# Editing a minibinder against an IPExxxVDY family protein from Mesonia

The surface that the binder covers on this Mesonia protein consists of a helix and the loop that follows it, with aromatic side chains lying among basic ones. The binder, 63 residues long, meets it with two helices. All structures and binding effects described here are computed predictions, not experimental findings.

Target sequence: MAVNKLVLDSLVEDDFTLIAIHCSAEVYKVVFNINKLLGLSLKREPTDVDYNYPEGLAFYELYKYYNQSEGCDYYIVSNKCKVKALHLQSNGSLFKNETKRITNLVPEFKNVDCFLKIENTNQVVITKELLQDINKIKEIVTAYQIEVTQIKSIENLIFS

Starting binder sequence: SIAGMTPDERVNYLYDAIMAAAEERARESGEDVSRTVAEFLDRASPFLIDLYRELRRIEAAQQ

Predicted structure:
């Protein structure tokens, strides 16, 4: 048990960097300011990250950018979503209605608004100075690095 | 009165004005406001970020 977990953690631990973001604005405003600060071009993916819950579907916004010069993939993903029940209307059309339940993409981090994920084979290092600069963004209440080994739901952060 | 704003403040002011207009337009057309706003931002963001960089360059040259 413990040996298998240690092997899995070591294989994943160096594959990506994860930053938790608590923000006072919509995720797309955070994305804009991250693009501005880091010189990225994160764009909203046409398909959200979707999950099924007993009362309906949750769709988490996903933004992606591949930096060719660094060889890195950058993602911002929402961690909060109101569950949407699917309703079939009498005319045969499909429509969603939001419930009041808020779900989390990563349930062990309920208060996090979104994540910045950086993935590459050579690692992009988020320096203390860069993280300090991220924390100066007006719409960011706080941002901090999460140790990947502390994430139980890590498979929910694999996009593609 | 944009005079006296930092490059960051100016760009965020313009961003907010553009997004308010985009939200109103999406609401009037009955489209999904969240996705429409994100798509409009994707088109506007490069210009706003280029503006930010130019304003930063001007500010640095004055120091």
């Amino acid at each position: 048990m413990a040996v298998n977990k240690l092997v899995l953690d070591s294989l994943v631990e160096d594959d990506f960097t994860l930053i938790a973001i608590h923000c006072s604005a919509e995720v797309y405003k955070v994305v804009f300011n991250i693009n501005k600060l880091l010189g990225l071009s994160l764009k909203r993916e046409p398909t959200d990250v979707d999950y099924n819950y007993p009362e309906g579907l949750a769709f988490y916004e996903l933004y992606k950018y591949y930096n060719q010069s660094e060889g890195c993939d950058y993602y911002i993903v929402s961690n909060k979503c109101k569950v949407k029940a699917l309703h079939l209307q009498s005319n045969g059309s499909l429509f969603k209605n939001e419930t009041k339940r808020i779900t989390n993409l990563v349930p062990e981090f309920k208060n996090v608004d979104c994540f910045l994920k950086i993935e590459n084979t050579n690692q992009v290092v988020i320096t203390k100075e860069l993280l300090q600069d991220i924390n100066k963004i007006k719409e960011i209440v706080t941002a901090y690095q999460i140790e990947v080994t502390q994430i139980k739901s890590i498979e929910n952060l694999i996009f593609s | 009165s944009i005079a006296g704003m930092t490059p960051d403040e100016r760009v965020n002011y313009l961003y907010d004005a553009i997004m308010a207009a985009a939200e109103e337009r999406a609401r009037e057309s009955g489209e999904d406001v969240s996705r429409t706003v994100a798509e409009f931002l994707d088109r506007a963001s490069p210009f706003l970020i280029d503006l930010y960089r130019e304003l930063r360059r001007i500010e640095a040259a004055q120091q």

Every edit is to the binder, and each variant is built from, and compared with, the best design so far.

## 1. Asn12→Thr, Met19→Leu and Leu48→Lys

Once Asn12→Thr, Met19→Leu and Leu48→Lys are considered together, binding is expected to fall sharply. Asn12 and Met19, on the first helix, only graze the target, whereas Leu48, on the second, rests against target Phe32. Placing a charge beside that ring is a plausible cause, but the variant cannot be positioned reliably and the edits are not separated. The starting design stands.

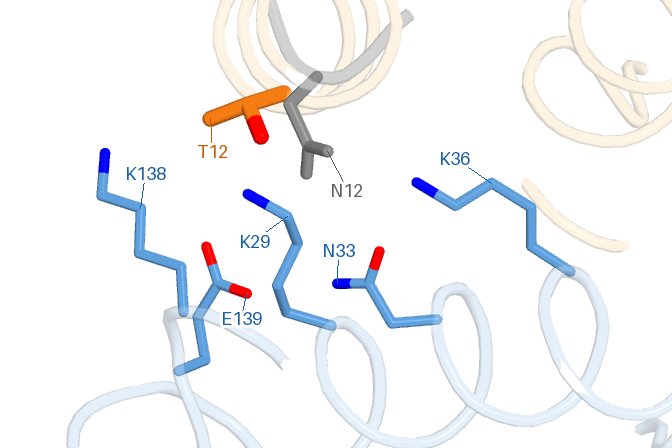
Asn12→Thr overlaid on the earlier pose near target Lys29, Asn33 and Lys36, with the old side chain gray, the new one orange and target residues blue. Dashes in these pictures mark polar contacts in a single prediction; the discussion ignores those that don't recur across predictions.

## 2. Asn12→His, Ala38→Gly and Ser45→Ala

Asn12→His, Ala38→Gly and Ser45→Ala together seem, in the model, to hurt binding severely, and are dropped. Originally, Ala38 touches target Arg44 and Ser45 touches target Phe32. Glycine removes a methyl group and may loosen the second helix, but with no dependable complex, no single edit can be blamed.

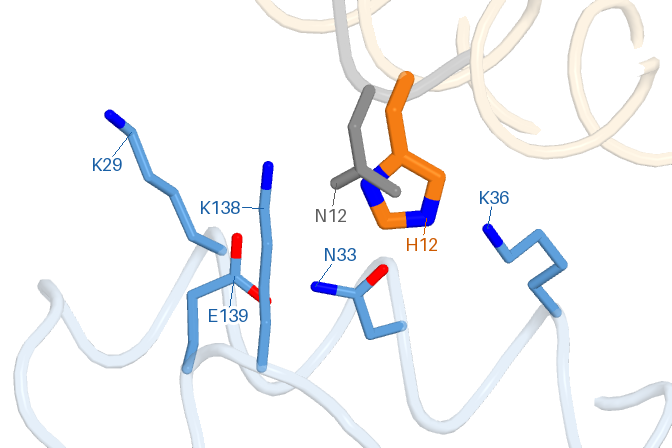
Asn12→His beside target Lys29, Asn33 and Lys36.

## 3. Ser34→Pro, Leu41→Trp and Asp42→Asn

Upon Ser34→Pro, Leu41→Trp and Asp42→Asn, the complex is predicted to form more readily, and all three are carried forward. Leu41 reaches target Tyr28 and Phe32; the larger tryptophan adds target Val31 and Tyr63 and hydrogen-bonds to the Tyr28 backbone. Asn42 trades a contact with target Lys43 for packing against target Arg44 and a hydrogen bond to its backbone. These gains apparently outweigh the loss of Ser34's hydrogen bonds to target Arg44 and Glu61, and of binder Arg35's packing against Arg44.

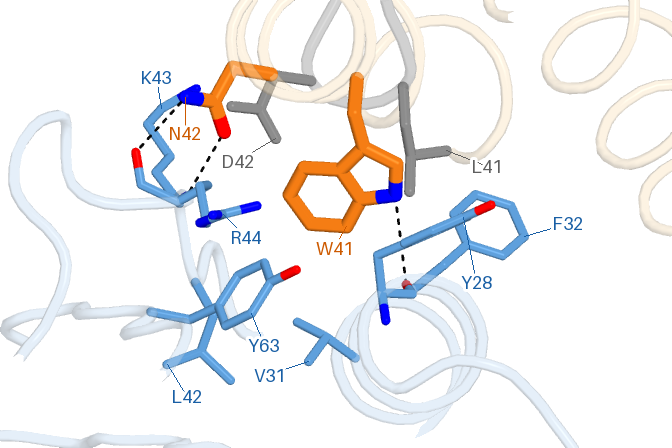
Leu41→Trp and Asp42→Asn among target Tyr28, Val31, Phe32, Arg44 and Tyr63.

## 4. Ser45→Thr

If Ser45→Thr is made, the binder is predicted to bind better, and the edit is retained. Both residues lie against target Phe32, so no new partner explains the gain. Threonine's extra methyl group may simply fit the ring more closely.

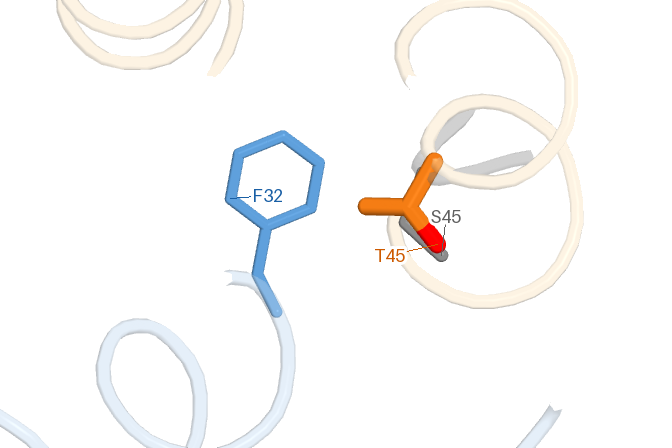
Ser45→Thr next to target Phe32.

## 5. Glu23→Pro and Ala38→Gly

Glu23→Pro with Ala38→Gly probably leaves the binder holding the target far less tightly, as modelled, and neither is kept. Glu23 had hydrogen-bonded to target Tyr28, and Ala38 had touched target Arg44. No credible arrangement emerges; since proline and glycine both tend to destabilize helices, either could be responsible.

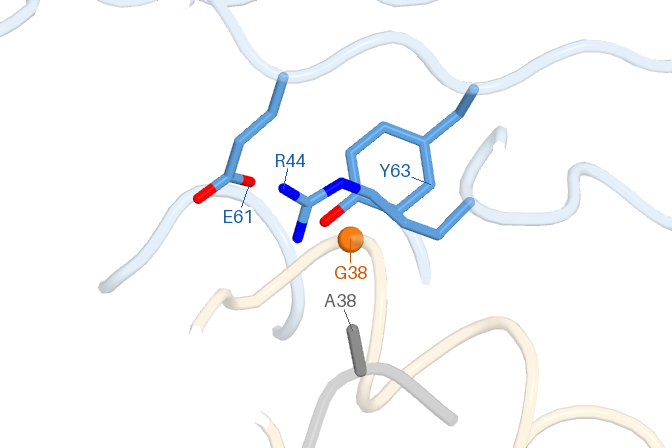
Ala38→Gly overlaid on the earlier pose near target Arg44, Glu61 and Tyr63.

## 6. Val11→Thr

If Val11→Thr is introduced, predicted binding weakens greatly, and the variant is set aside. Valine, on the first helix, lies against target Phe32, whereas threonine hydrogen-bonds to target Lys36 instead. Binder Thr45 also leaves Phe32, and binder Glu23 loses its bond to target Tyr28. In this setting, the new polar contact appears not to repay the lost packing.

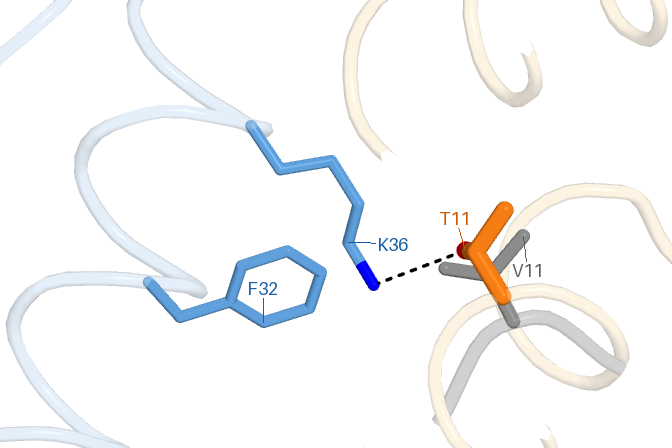
Val11→Thr with target Phe32 and Lys36.

## 7. Leu48→Glu

Once Leu48→Glu is considered, binding is expected to decrease steeply, so leucine stays. The complex can no longer be modelled with confidence. Leucine offers target Phe32 a nonpolar surface, which a carboxylate that prefers water would replace poorly.

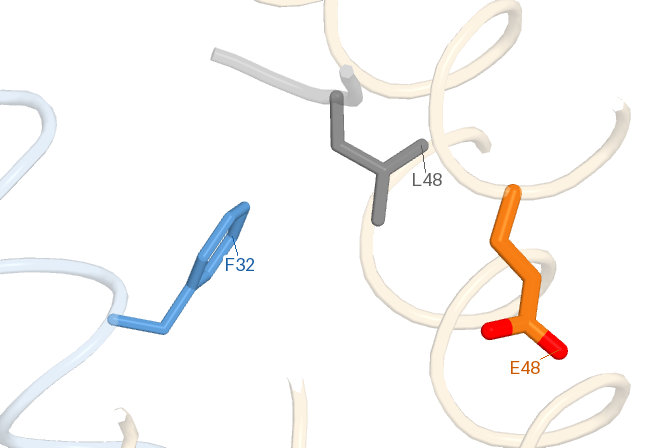
Leu48→Glu overlaid on the earlier pose beside target Phe32.

## 8. Ala38→Lys and Leu48→Ala

The pair Ala38→Lys and Leu48→Ala appears very damaging to predicted binding and is discarded. Lysine would bring bulk and like charge to the contact with target Arg44, while alanine may be too short to reach target Phe32. Both explanations are inferences, since the binder's placement is unresolved.

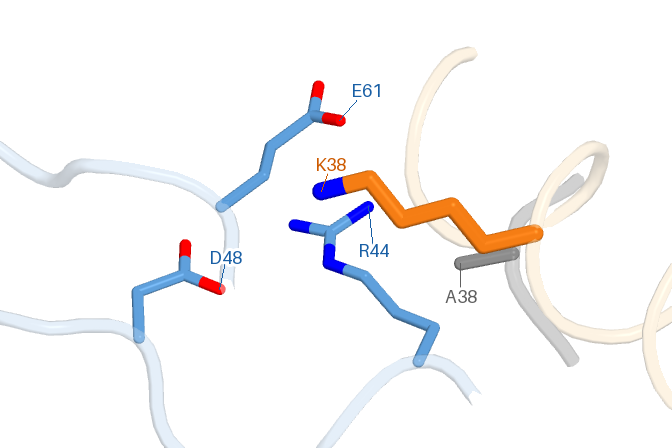
Ala38→Lys overlaid on the earlier pose near target Arg44, Asp48 and Glu61.

## 9. Leu48→Lys

Upon Leu48→Lys alone, the complex is predicted to form far less readily, and leucine again stays. No trustworthy structure is obtained. Because both charges fare badly here, the likely requirement is hydrophobic contact with target Phe32. This edit may also suffice to explain the first variant.

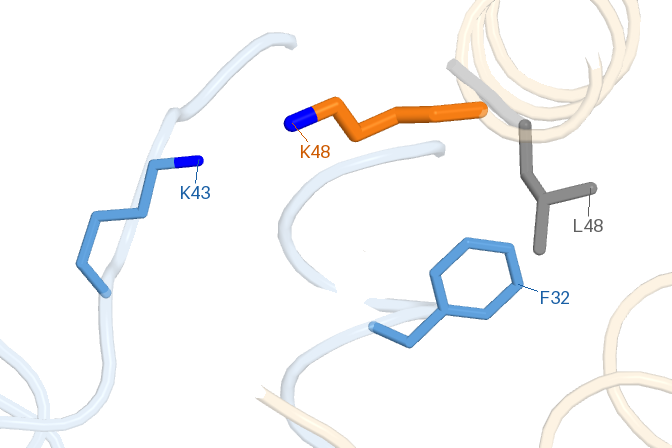
Leu48→Lys overlaid on the earlier pose near target Phe32 and Lys43.

## 10. Val11→Thr and Tyr15→Leu

If Val11→Thr and Tyr15→Leu are made together, the binder is expected to bind better, and both are carried forward. Tyr15 spans target Tyr28, Lys29 and Phe32; leucine keeps only the two rings. Thr11 now preserves valine's contact with Phe32 while hydrogen-bonding to target Lys36. Binder Asn12 gains contact with Lys29, binder Trp41 reaches target Lys43, and binder Asp16 replaces Glu23 as the hydrogen-bond partner of Tyr28.

Comparison with variant 6 shows that Leu15 makes the difference when Thr11 is present, perhaps because a smaller side chain lets the first helix settle differently. Leu15 is not tested beside Val11.

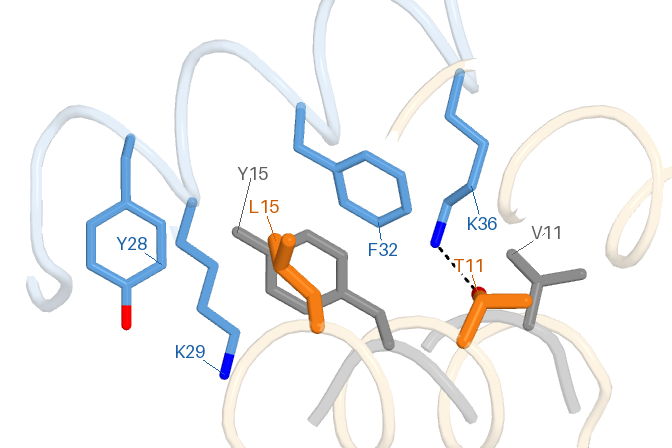
Tyr15→Leu and Val11→Thr with target Tyr28, Lys29, Phe32 and Lys36.

## 11. Tyr52→Met

Tyr52→Met probably leaves the binder much less tightly bound, according to the prediction, and is not adopted. Tyrosine, late in the second helix, lies against target Lys36 and Leu37. Methionine makes no lasting contact and the binder takes a different pose, suggesting that the broad ring helps fix this end of the interface.

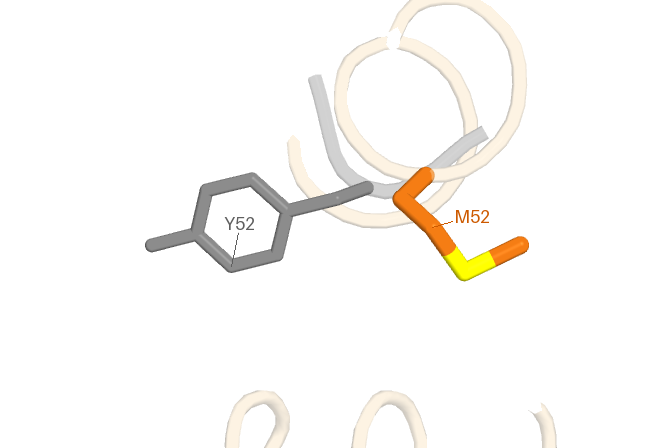
Tyr52→Met, with the old binder overlaid on the new pose and no target residue near enough to draw.

## 12. Asn12→Trp

If Asn12→Trp is introduced, binding is predicted to weaken drastically, so asparagine remains. By this stage Asn12 touches target Lys29 and hydrogen-bonds to target Asn33. Tryptophan yields no reliable complex and may be too large for this polar site. The smaller threonine and histidine have appeared only alongside other edits, so their own effects are unknown.

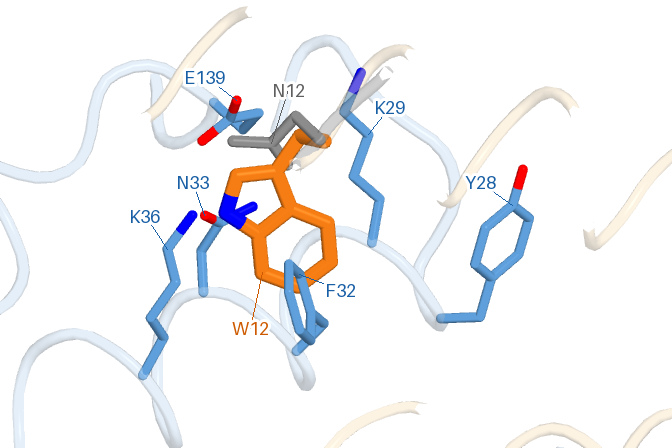
Asn12→Trp overlaid on the earlier pose near target Lys29, Asn33 and Lys36.

## 13. Trp41→Leu

Once the reversion Trp41→Leu is considered, binding is expected to decrease, and tryptophan is kept. Trp41 contacts target Tyr28, Val31, Phe32, Leu42, Lys43 and Tyr63, whereas leucine reaches only Tyr28 and cannot hydrogen-bond to its backbone. The binder shifts: its Met19 meets target Lys29 and its Glu23 regains Tyr28, but its Thr11 and Asn12 lose their hydrogen bonds and its Arg35 approaches the like-charged target Arg44. This supports a role for tryptophan in the gain of variant 3.

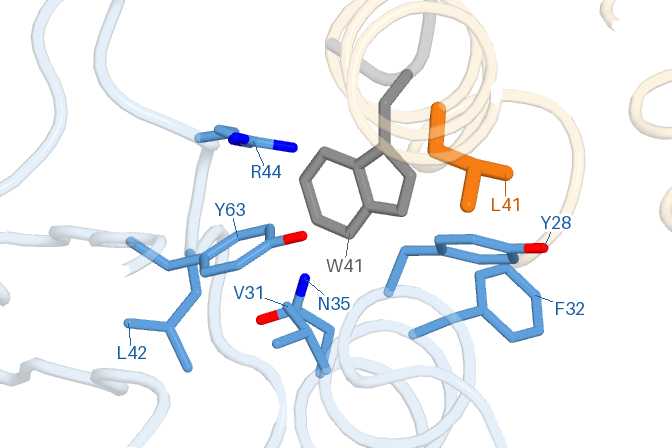
Trp41→Leu among target Tyr28, Val31, Phe32, Leu42 and Tyr63.

## 14. Tyr13→Leu

Tyr13→Leu seems roughly neutral for predicted binding and is not carried forward. Although the position is on the first helix, neither side chain engages the target consistently, which probably explains the tolerance.

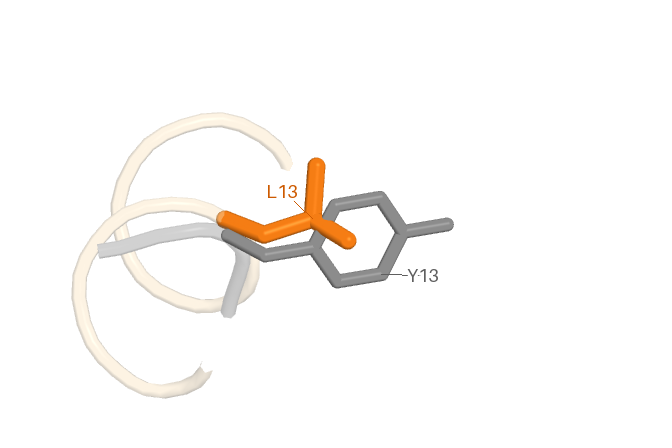
Tyr13→Leu, with no target residue near enough to draw.

## 15. Leu15→Tyr, Met19→Gln and Leu48→Lys

Upon Leu15→Tyr, Met19→Gln and Leu48→Lys, the complex is expected to form much less readily, with no convincing pose, and all three are dropped. The replaced residues cover target Tyr28 (Leu15 and Met19) and Phe32 (Leu15 and Leu48). The variant restores the unfavorable pairing of Thr11 with Tyr15 and includes the unfavorable Lys48, so it says little about glutamine.

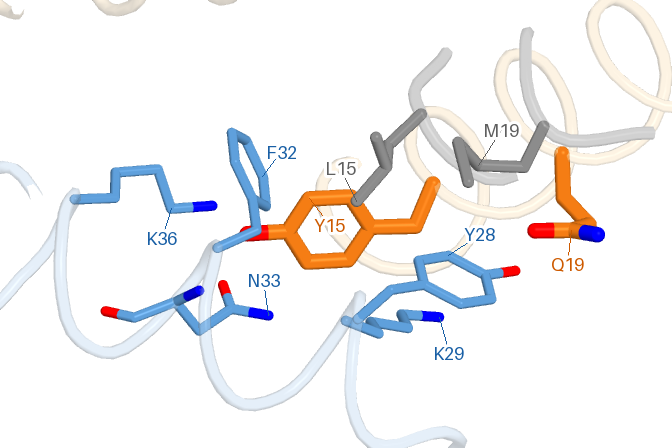
Leu15→Tyr and Met19→Gln overlaid on the earlier pose near target Tyr28, Lys29 and Phe32.

## 16. Arg35→His

If Arg35→His is made, the binder is predicted to bind far worse, and arginine stays. On the second helix, arginine only brushes target Pro46, and histidine only brushes target Arg44. Farther away, binder Thr11 loses target Phe32 and Lys36, and binder Asn12 loses target Lys29. The local contacts do not explain so large an effect.

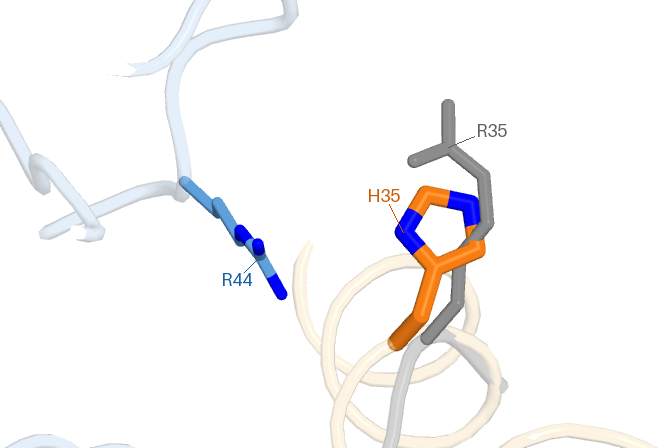
Arg35→His near target Arg44, with the old binder overlaid on the new pose.

## 17. Asp8→Thr, Asn12→His and Arg35→Ala

Together, Asp8→Thr, Asn12→His and Arg35→Ala probably leave modelled binding far weaker, and none is retained. Threonine cannot reproduce Asp8's salt bridge to target Lys36, histidine may disturb Asn12's bond to target Asn33, and alanine removes Arg35's marginal contact. Without a well-defined complex, their contributions remain unresolved.

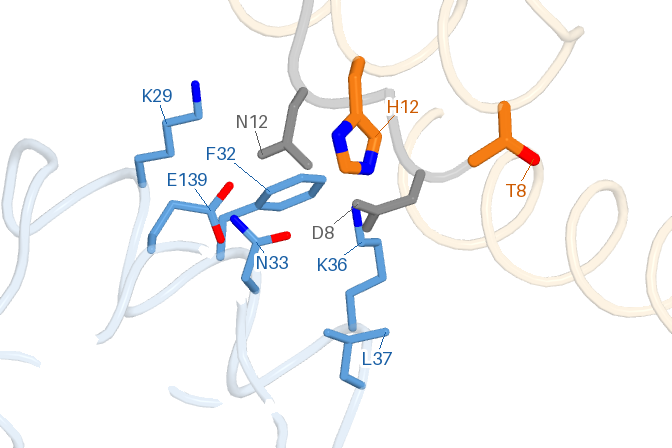
Asn12→His and Asp8→Thr overlaid on the earlier pose near target Lys29, Asn33 and Lys36.

## What the target asks of a binder

The best design overall is variant 10, which carries Val11→Thr, Tyr15→Leu, Ser34→Pro, Leu41→Trp, Asp42→Asn and Ser45→Thr. It is predicted to bind far better than the starting design, through a confidently modelled interface.

Final binder sequence: SIAGMTPDERTNYLLDAIMAAAEERARESGEDVPRTVAEFWNRATPFLIDLYRELRRIEAAQQ

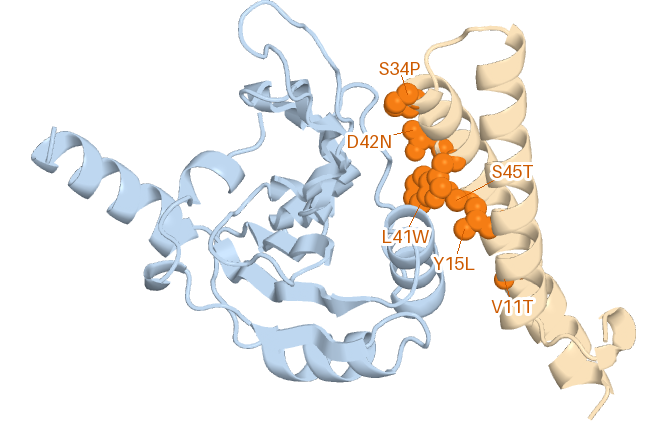
The final complex, with the target pale blue, the binder pale orange and side chains that differ from the start as orange spheres.

The predictions favor close, uncharged packing around target Phe32 and Tyr28. Binder Trp41 supplies a large ring that reaches both and hydrogen-bonds to the target backbone, while Thr45, Leu48, Ile49 and the paired Thr11 and Leu15 surround Phe32. Binder Met19 adds cover for Tyr28, and the ring of Tyr52 lies against target Lys36 and Leu37.

Around this center, the favored design uses compact polar or acidic side chains. Binder Asp8 and Asp16 form salt bridges with target Lys36 and Lys29 respectively, Asn12 hydrogen-bonds to target Asn33, and Asn42 bonds to the backbone of target Arg44, beside the small binder Ala38. Several of these are never varied alone, so their individual importance is less certain.

In the binder, the predictions disfavor either charge at position 48, leucine at 41, methionine at 52, tryptophan at 12, histidine at 35, and Thr11 while Tyr15 remains. More tentatively, since the evidence comes from combined edits, they also advise against replacing Ala38 with glycine or lysine.